The target is glutamyl-tRNA amidotransferase, or possibly one domain of it.

Target sequence: MTTKSDLEKDIIESMKAKDQLRLNALRFLKNAIQLVEKNDLSELDEDGVQKVVAKQVKDRKESIRMFTEGDRPDLVKKETAELSIIEKYLPPQMTHEDLKAIVEESIATLNASSAQDKGKVIGHVMKQVQGAADGAMVSQIVNQILIN

Starting binder sequence: DEIWDILDFLSYMVHQLRRALVKVRKAMPEDEYNALDKQLSVAEKILDKLEAMGELDDSQKAELEEIKEALAKIRKDLEEAAEEQRRRRRRRQ

The predicted pose of the binder on its target:
């Protein structure tokens, strides 16, 4: 089953259960997917859908930070609850150890040895992980290994 | 499903308005306040048109009520922010 089909099923179930919080979060995610498809004039495949999910998770975390700084704990609570719902649709996330192993393999494959190779290594790693790891975390690990 | 498309758009606008309101309250620039007020007015007009249609199922009605409450709260918060800005300007005269 695909992420899109799971999302559609879960929306219907949320309507039947009268779970308004869940329904709101899931429909917002569906709309984000549809907006990208309208802009691209094509349907997203599974990888494209998962990238939208990852972007939505990132945007929600940013909103939580903004509402925290703006002293809006009511909105922080709402955003946090919705974030936990949409995180279900993220691809399985790699552990730090798994990611470190991939970074080490990429460094070896590219024969990378210095800070000048950082971008090349990060690019190679990001292509392999395909949304299963945070780009900031990848960059941090690459820095730790290549730069010290 | 045209009704759900409208509800989804309003939900998106609510999310954007909430984020923009935090920014406006922090700095309170008049041009950003006016842009936010205009955007809120558009959302309120869309809500009014949808409410007048009267052909919503139970799930759509629940969503409509949540959006209605959210827009009313955003309107109240925006008016409070504008009043705070006016008081700050008067006290500095």
């Amino acid at each position: 089953m695909t992420t899109k089909s799971d999302l559609e099923k879960d929306i219907i179930e949320s309507m039947k259960a009268k779970d308004q919080l869940r329904l709101n979060a899931l429909r917002f995610l569906k709309n984000a997917i549809q907006l990208v498809e309208k802009n691209d004039l094509s349907e997203l495949d599974e990888d494209g859908v998962q990238k939208v999910v990852a972007k939505q998770v990132k945007d929600r975390k940013e909103s939580i930070r903004m509402f925290t700084e703006g002293d809006r704990p009511d909105l922080v609570k709402k955003e946090t609850a919705e974030l936990s719902i949409i995180e279900k649709y993220l691809p399985p996330q790699m552990t730090h150890e798994d990611l470190k192993a991939i970074v080490e393999e990429s460094i070896a494959t590219l024969n990378a040895s210095s800070a000048q190779d950082k971008g090349k290594v990060i690019g190679h790693v990001m292509k392999q992980v395909q949304g299963a790891a945070d780009g900031a975390m990848v960059s941090q690990i690459v820095n730790q290994i290549l730069i010290n | 499903d045209e009704i759900w498309d409208i509800l989804d758009f309003l939900s998106y606008m609510v999310h954007q308005l909430r984020r923009a309101l935090v920014k406006v309250r922090k700095a309170m620039p008049e041009d950003e306040y006016n842009a936010l007020d205009k955007q809120l007015s558009v959302a309120e007009k869309i809500l009014d048109k949808l409410e007048a249609m009267g052909e919503l199922d139970d799930s759509q009605k629940a969503e409509l009520e949540e959006i209605k409450e959210a827009l009313a709260k955003i309107r109240k918060d925006l008016e409070e922010a504008a009043e705070e800005q006016r008081r700050r300007r008067r006290r500095r005269q």

The site is mostly helical. The binder's first helix runs past the target's R27 and F28 toward a hydrophobic patch of M66, F67 and L75, bordered by K78 and E79. Its third helix meets the target's M15, Q20 and N24. All structures here are computed, and every outcome is a prediction from the modelled interface rather than a measurement. Each variant mutates the parent, the best binder so far.

Q: Does S59F, in the binder's third helix, improve predicted affinity?

A: Yes, predicted affinity improves. Serine touches only the target's M15, whereas phenylalanine also reaches K18 and L23, probably burying more nonpolar surface. Nearby, binder A62 comes against the target's Q20, and binder E63 loses its hydrogen bond to that residue. S59F is carried forward.

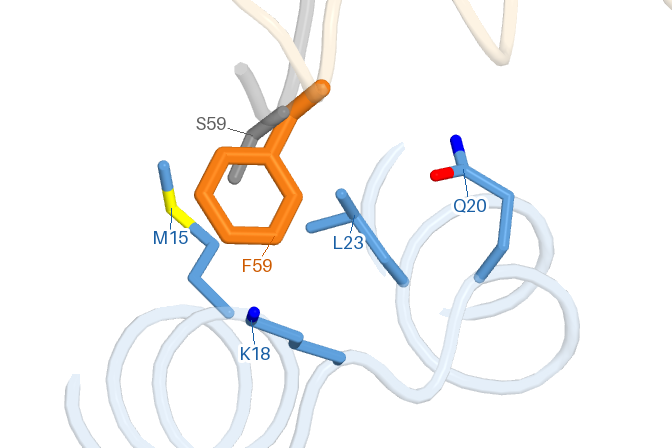
S59F beside target M15, K18, Q20 and L23, with the old side chain gray, the new one orange and target residues blue. These views use one predicted model apiece and draw its polar contacts as dashes; the text goes by what most predictions agree on, which may be fewer bonds.

Q: Where does the A62N variant land relative to the parent?

A: On par in predicted binding. Asparagine keeps alanine's contact with the target's Q20 and adds a hydrogen bond. That bond may only replace those both amides would make with water. The parent stays.

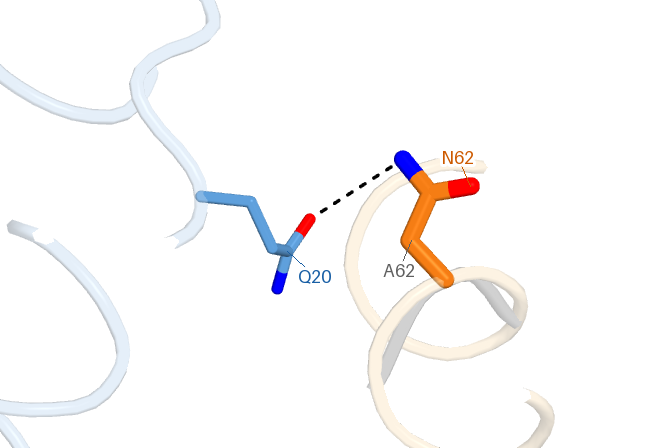
A62N beside target Q20.

Q: Are V22D and F59Y together predicted to strengthen or weaken binding?

A: To weaken it greatly. In the parent, V22 on the first helix rests against the target's F67, and F59 covers the target's M15, K18 and L23. The variant cannot be placed reliably, so its contacts are unknown. A charge or a hydroxyl could be costly on these nonpolar surfaces, but neither mutation can be singled out. Both are dropped.

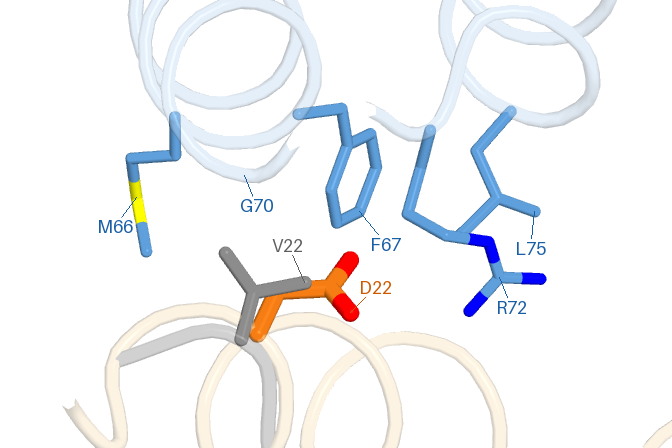
V22D, with the variant laid onto the parent's pose, near target M66, F67, G70, R72 and L75.

Q: Does pairing A62E with E63K raise predicted affinity?

A: No, predicted affinity is steady. Glutamate at binder position 62 touches the target's Q20, as alanine does. At 63, the parent's glutamate hydrogen-bonds to the target's N24, while lysine simply lies against it. These neutral amides seem to tolerate either charge nearby. The parent stays.

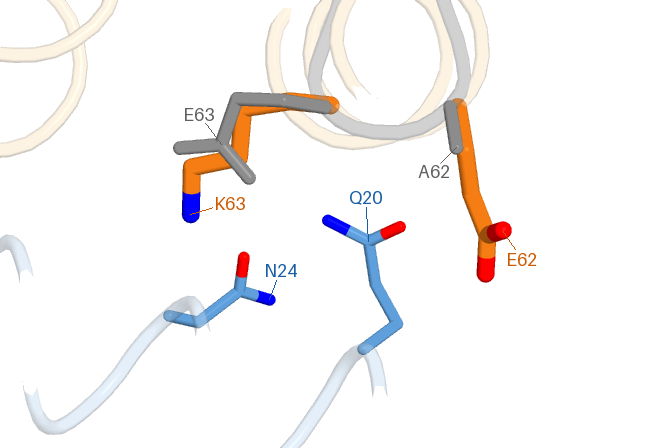
E63K and A62E beside target Q20 and N24.

Q: How does the S11P variant compare with the parent?

A: Its predicted binding is far weaker. Serine and proline both merely graze the target's F28, and binder E63 loses its hydrogen bond to the target's N24. Those changes hardly explain so large a drop. Proline lacks a backbone amide hydrogen and probably distorts the first helix. It is discarded.

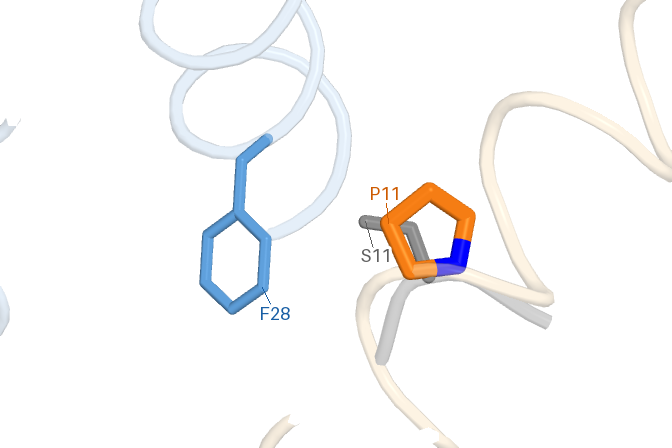
S11P beside target F28.

Q: Is the W4D and R18M variant expected to bind more tightly or more weakly?

A: Much more weakly, by prediction. The parent's W4 leans on the target's R27, and its R18 lies over the target's F67 and L75, so both mutations alter contacts along the first helix. No trustworthy arrangement emerges for the variant. Losing tryptophan's broad ring is a plausible cause, though R18M may contribute. Neither is kept.

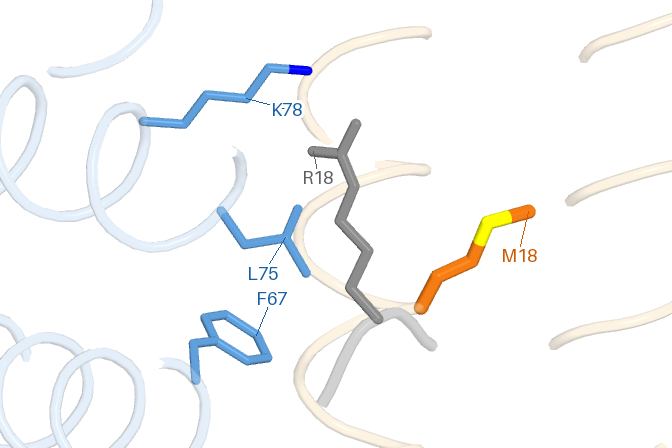
R18M near target F67, L75 and K78.

Q: Do A62L and E63V improve the modelled affinity?

A: No, modelled affinity drops. Binder residue 62 trades its packing against the target's Q20 for a backbone hydrogen bond. Valine at 63 touches Q20 but gives up glutamate's bond to the target's N24. Binder W4, D8 and E66 gain contacts with target M15, R27 and Q20, respectively, without rescuing the variant. Two hydrophobic side chains may suit this polar spot poorly. The parent stays.

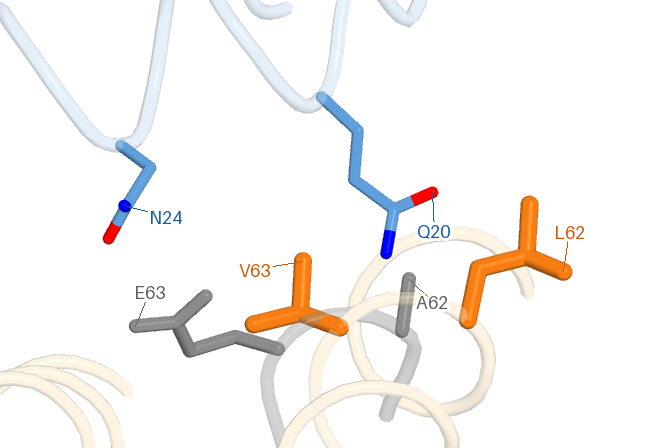
E63V and A62L beside target Q20 and N24.

Q: Where does the variant with D8T and R19F land?

A: Below the parent in predicted binding. Threonine touches the target's F28 and N31 but loses aspartate's salt bridge to R27. Phenylalanine keeps only the target's M66, giving up arginine's hydrogen bond to S63 and contact with F67. Binder H15 also lets go of the target's F28 and E79. The lost polar pairings probably outweigh the new packing, though the two mutations cannot be separated. Both are dropped.

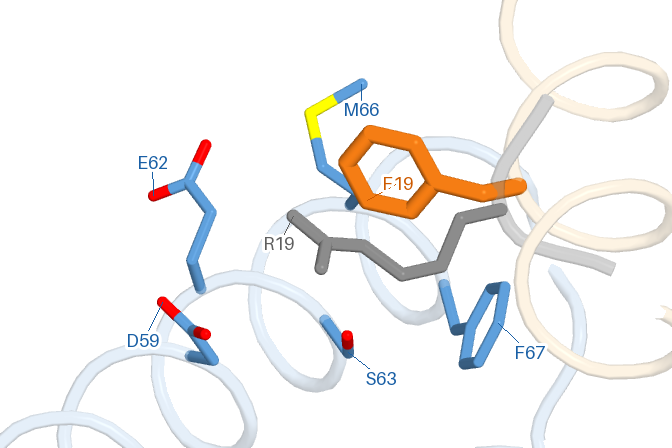
R19F among target D59, E62, S63, M66 and F67.

Q: Are R18E and E63R predicted to strengthen or weaken binding?

A: To strengthen it. Glutamate at binder position 18 keeps arginine's contacts with the target's F67 and L75, and its charge probably suits the neighboring K78 better. Arginine at 63 retains the hydrogen bond to the target's N24 and also lies against that residue, despite approaching the positive R27. Either could supply the gain, and both enter the parent.

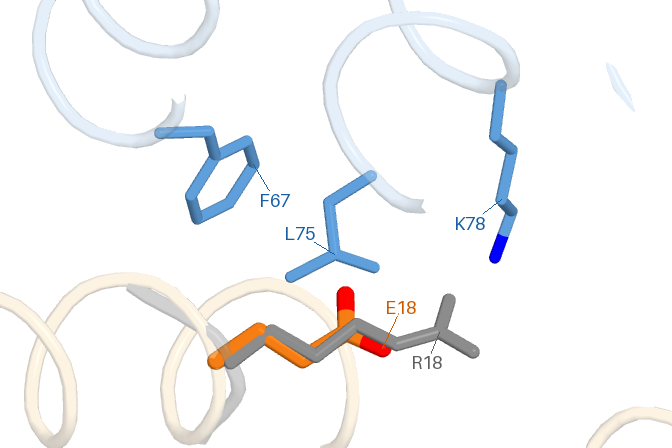
R18E beside target F67, L75 and K78.

Q: Does combining H15L with E66S increase predicted affinity?

A: No, it stays about the same. Leucine keeps histidine's contact with the target's F28 and adds F67, but loses the hydrogen bond to E79. Serine at binder position 66 no longer reaches the target's N24, and binder R19 loses a bond to the backbone of target D59. Added nonpolar contact may offset these losses. The parent is unchanged.

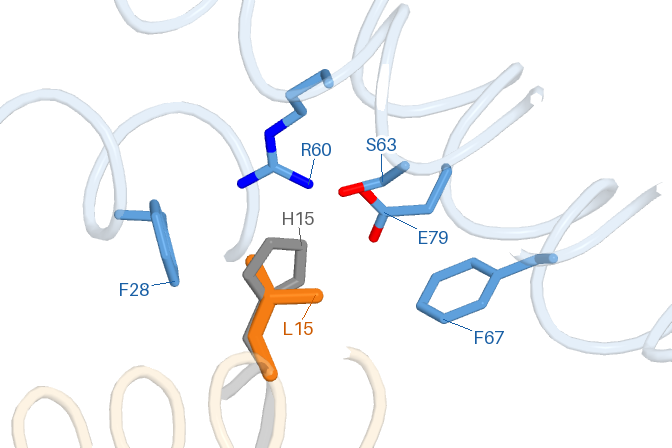
H15L among target F28, R60, S63, F67 and E79.

Q: Where do H15Y and A62V place the binder relative to the parent?

A: Above it in predicted binding. Histidine touches the target's F28 and hydrogen-bonds to E79. Tyrosine touches both and hydrogen-bonds to the target's S63 instead, a plausible fit for a surface that is part aromatic and part polar. Valine, like alanine, rests on the target's Q20.

Elsewhere, binder E18 gains a salt bridge to target K78. Binder R19 loses its bond to the target's D59 backbone, and binder R63 loses its bond to target N24 while moving clear of R27. The contacts point toward tyrosine, but its effect is not isolated. Both mutations are carried forward.

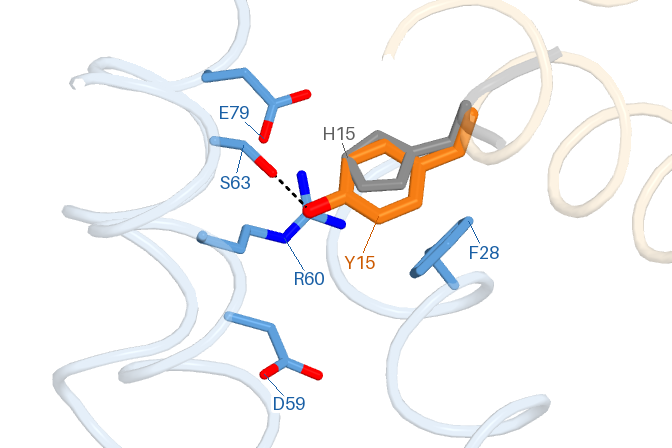
H15Y among target F28, D59, R60, S63 and E79.

Q: Should S11A with E66Q tighten or loosen modelled binding?

A: Neither, as modelled binding holds level. Alanine brushes the target's F28 just as serine does, and it is compatible with a helix. Glutamine preserves glutamate's hydrogen bond to the target's N24, suggesting that the charge is dispensable there. The parent stays.

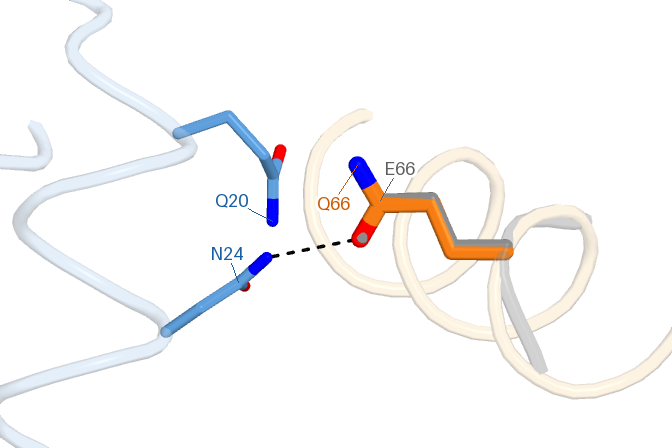
E66Q beside target Q20 and N24.

Q: Does K26L, in the loop after the binder's first helix, improve predicted affinity?

A: No, predicted affinity falls. Lysine makes no lasting contact, whereas leucine touches the target's E69. Binder R63 regains its bond to target N24 but again approaches R27, while binder R25 moves away from the similarly charged target R72. These mixed changes do not clearly explain the loss. Lysine is retained.

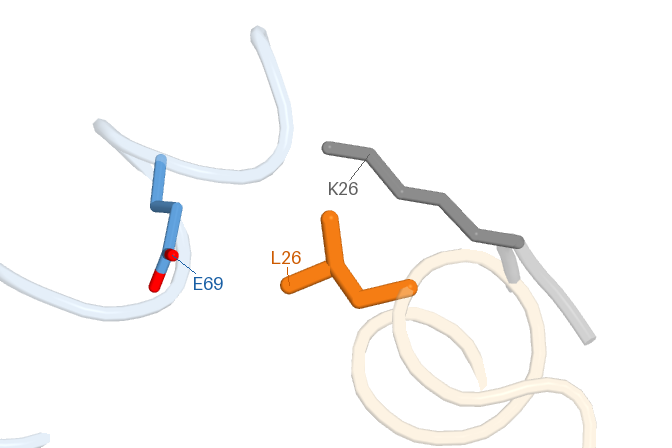
K26L near target E69, with the old binder laid onto the new pose.

Q: How does the variant with E18Y and R63E rank against the parent?

A: Far below it in predicted binding. Tyrosine still covers the target's F67 and L75 but cannot make glutamate's salt bridge to K78. Glutamate at binder position 63 only skims the target's Q20 and N24, where arginine sits against N24. Earlier parents tolerate this glutamate, so the lost salt bridge is a likely contributor, though it is not tested alone. Both are dropped.

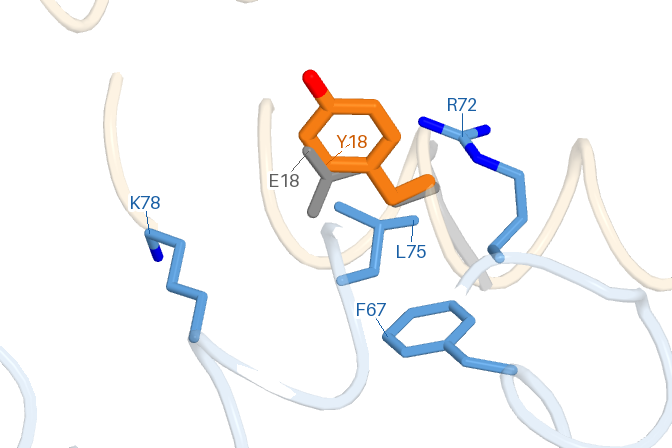
E18Y among target F67, R72, L75 and K78.

Q: Is K26L together with D58E predicted to strengthen or weaken binding?

A: To weaken it. Here leucine, like lysine, makes no stable target contact. On the third helix, the longer glutamate forms a salt bridge to the target's K18 that aspartate does not. However, binder E18 loses its bridge to target K78, and binder R63 again bonds to target N24 close to R27. K26L also lowers predicted binding alone, so D58E need not be harmful, but it fails to compensate. The parent stays.

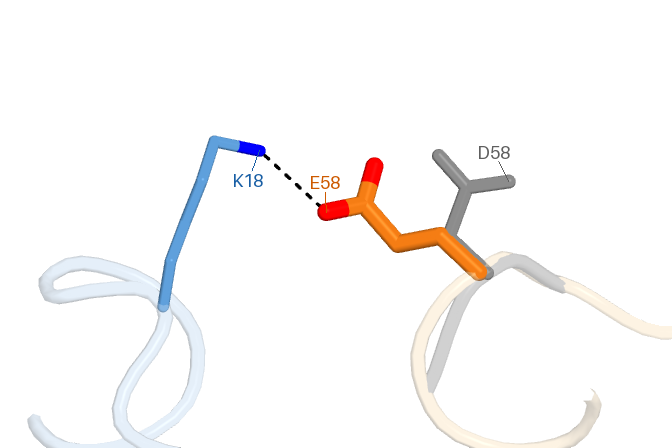
D58E beside target K18.

The best design carries H15Y, R18E, S59F, A62V and E63R. It has a confidently modelled interface and is predicted to bind far better than the starting binder.

Final binder sequence: DEIWDILDFLSYMVYQLERALVKVRKAMPEDEYNALDKQLSVAEKILDKLEAMGELDDFQKVRLEEIKEALAKIRKDLEEAAEEQRRRRRRRQ

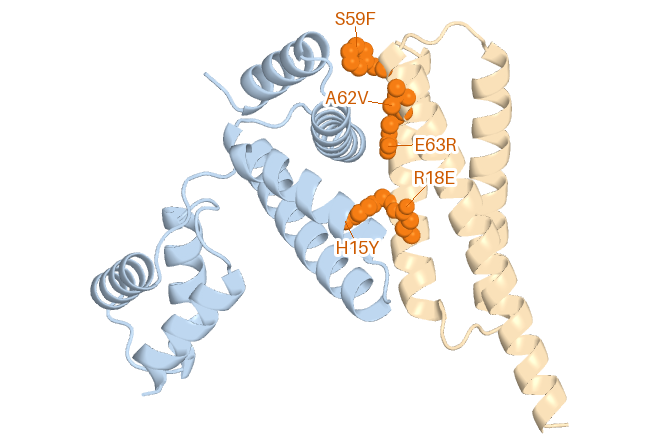
The final complex, with the target pale blue, the binder pale orange and side chains that differ from the start as orange spheres.

The predictions favor nonpolar packing bordered by well-matched polar partners. The clearest preference is phenylalanine at binder position 59, against the target's M15, K18 and L23. The other preferences rest largely on paired mutations. On the first helix, they favor tyrosine at 15 for target F28 and S63, glutamate at 18 for K78, arginine at 19 for S63, M66 and F67, and valine at 22 for that same hydrophobic patch. Tryptophan at 4 and aspartate at 8 engage the target's R27.

Opposite the target's Q20 and N24, the binder has more freedom. Position 62 accepts several side chains, 63 appears to suit a long polar one such as arginine, and 66 tolerates glutamine. The predictions argue against proline within the first helix, leucine at loop position 26, and combinations that put aspartate at the packing positions 4 or 22 or remove the salt bridges to target R27 and K78.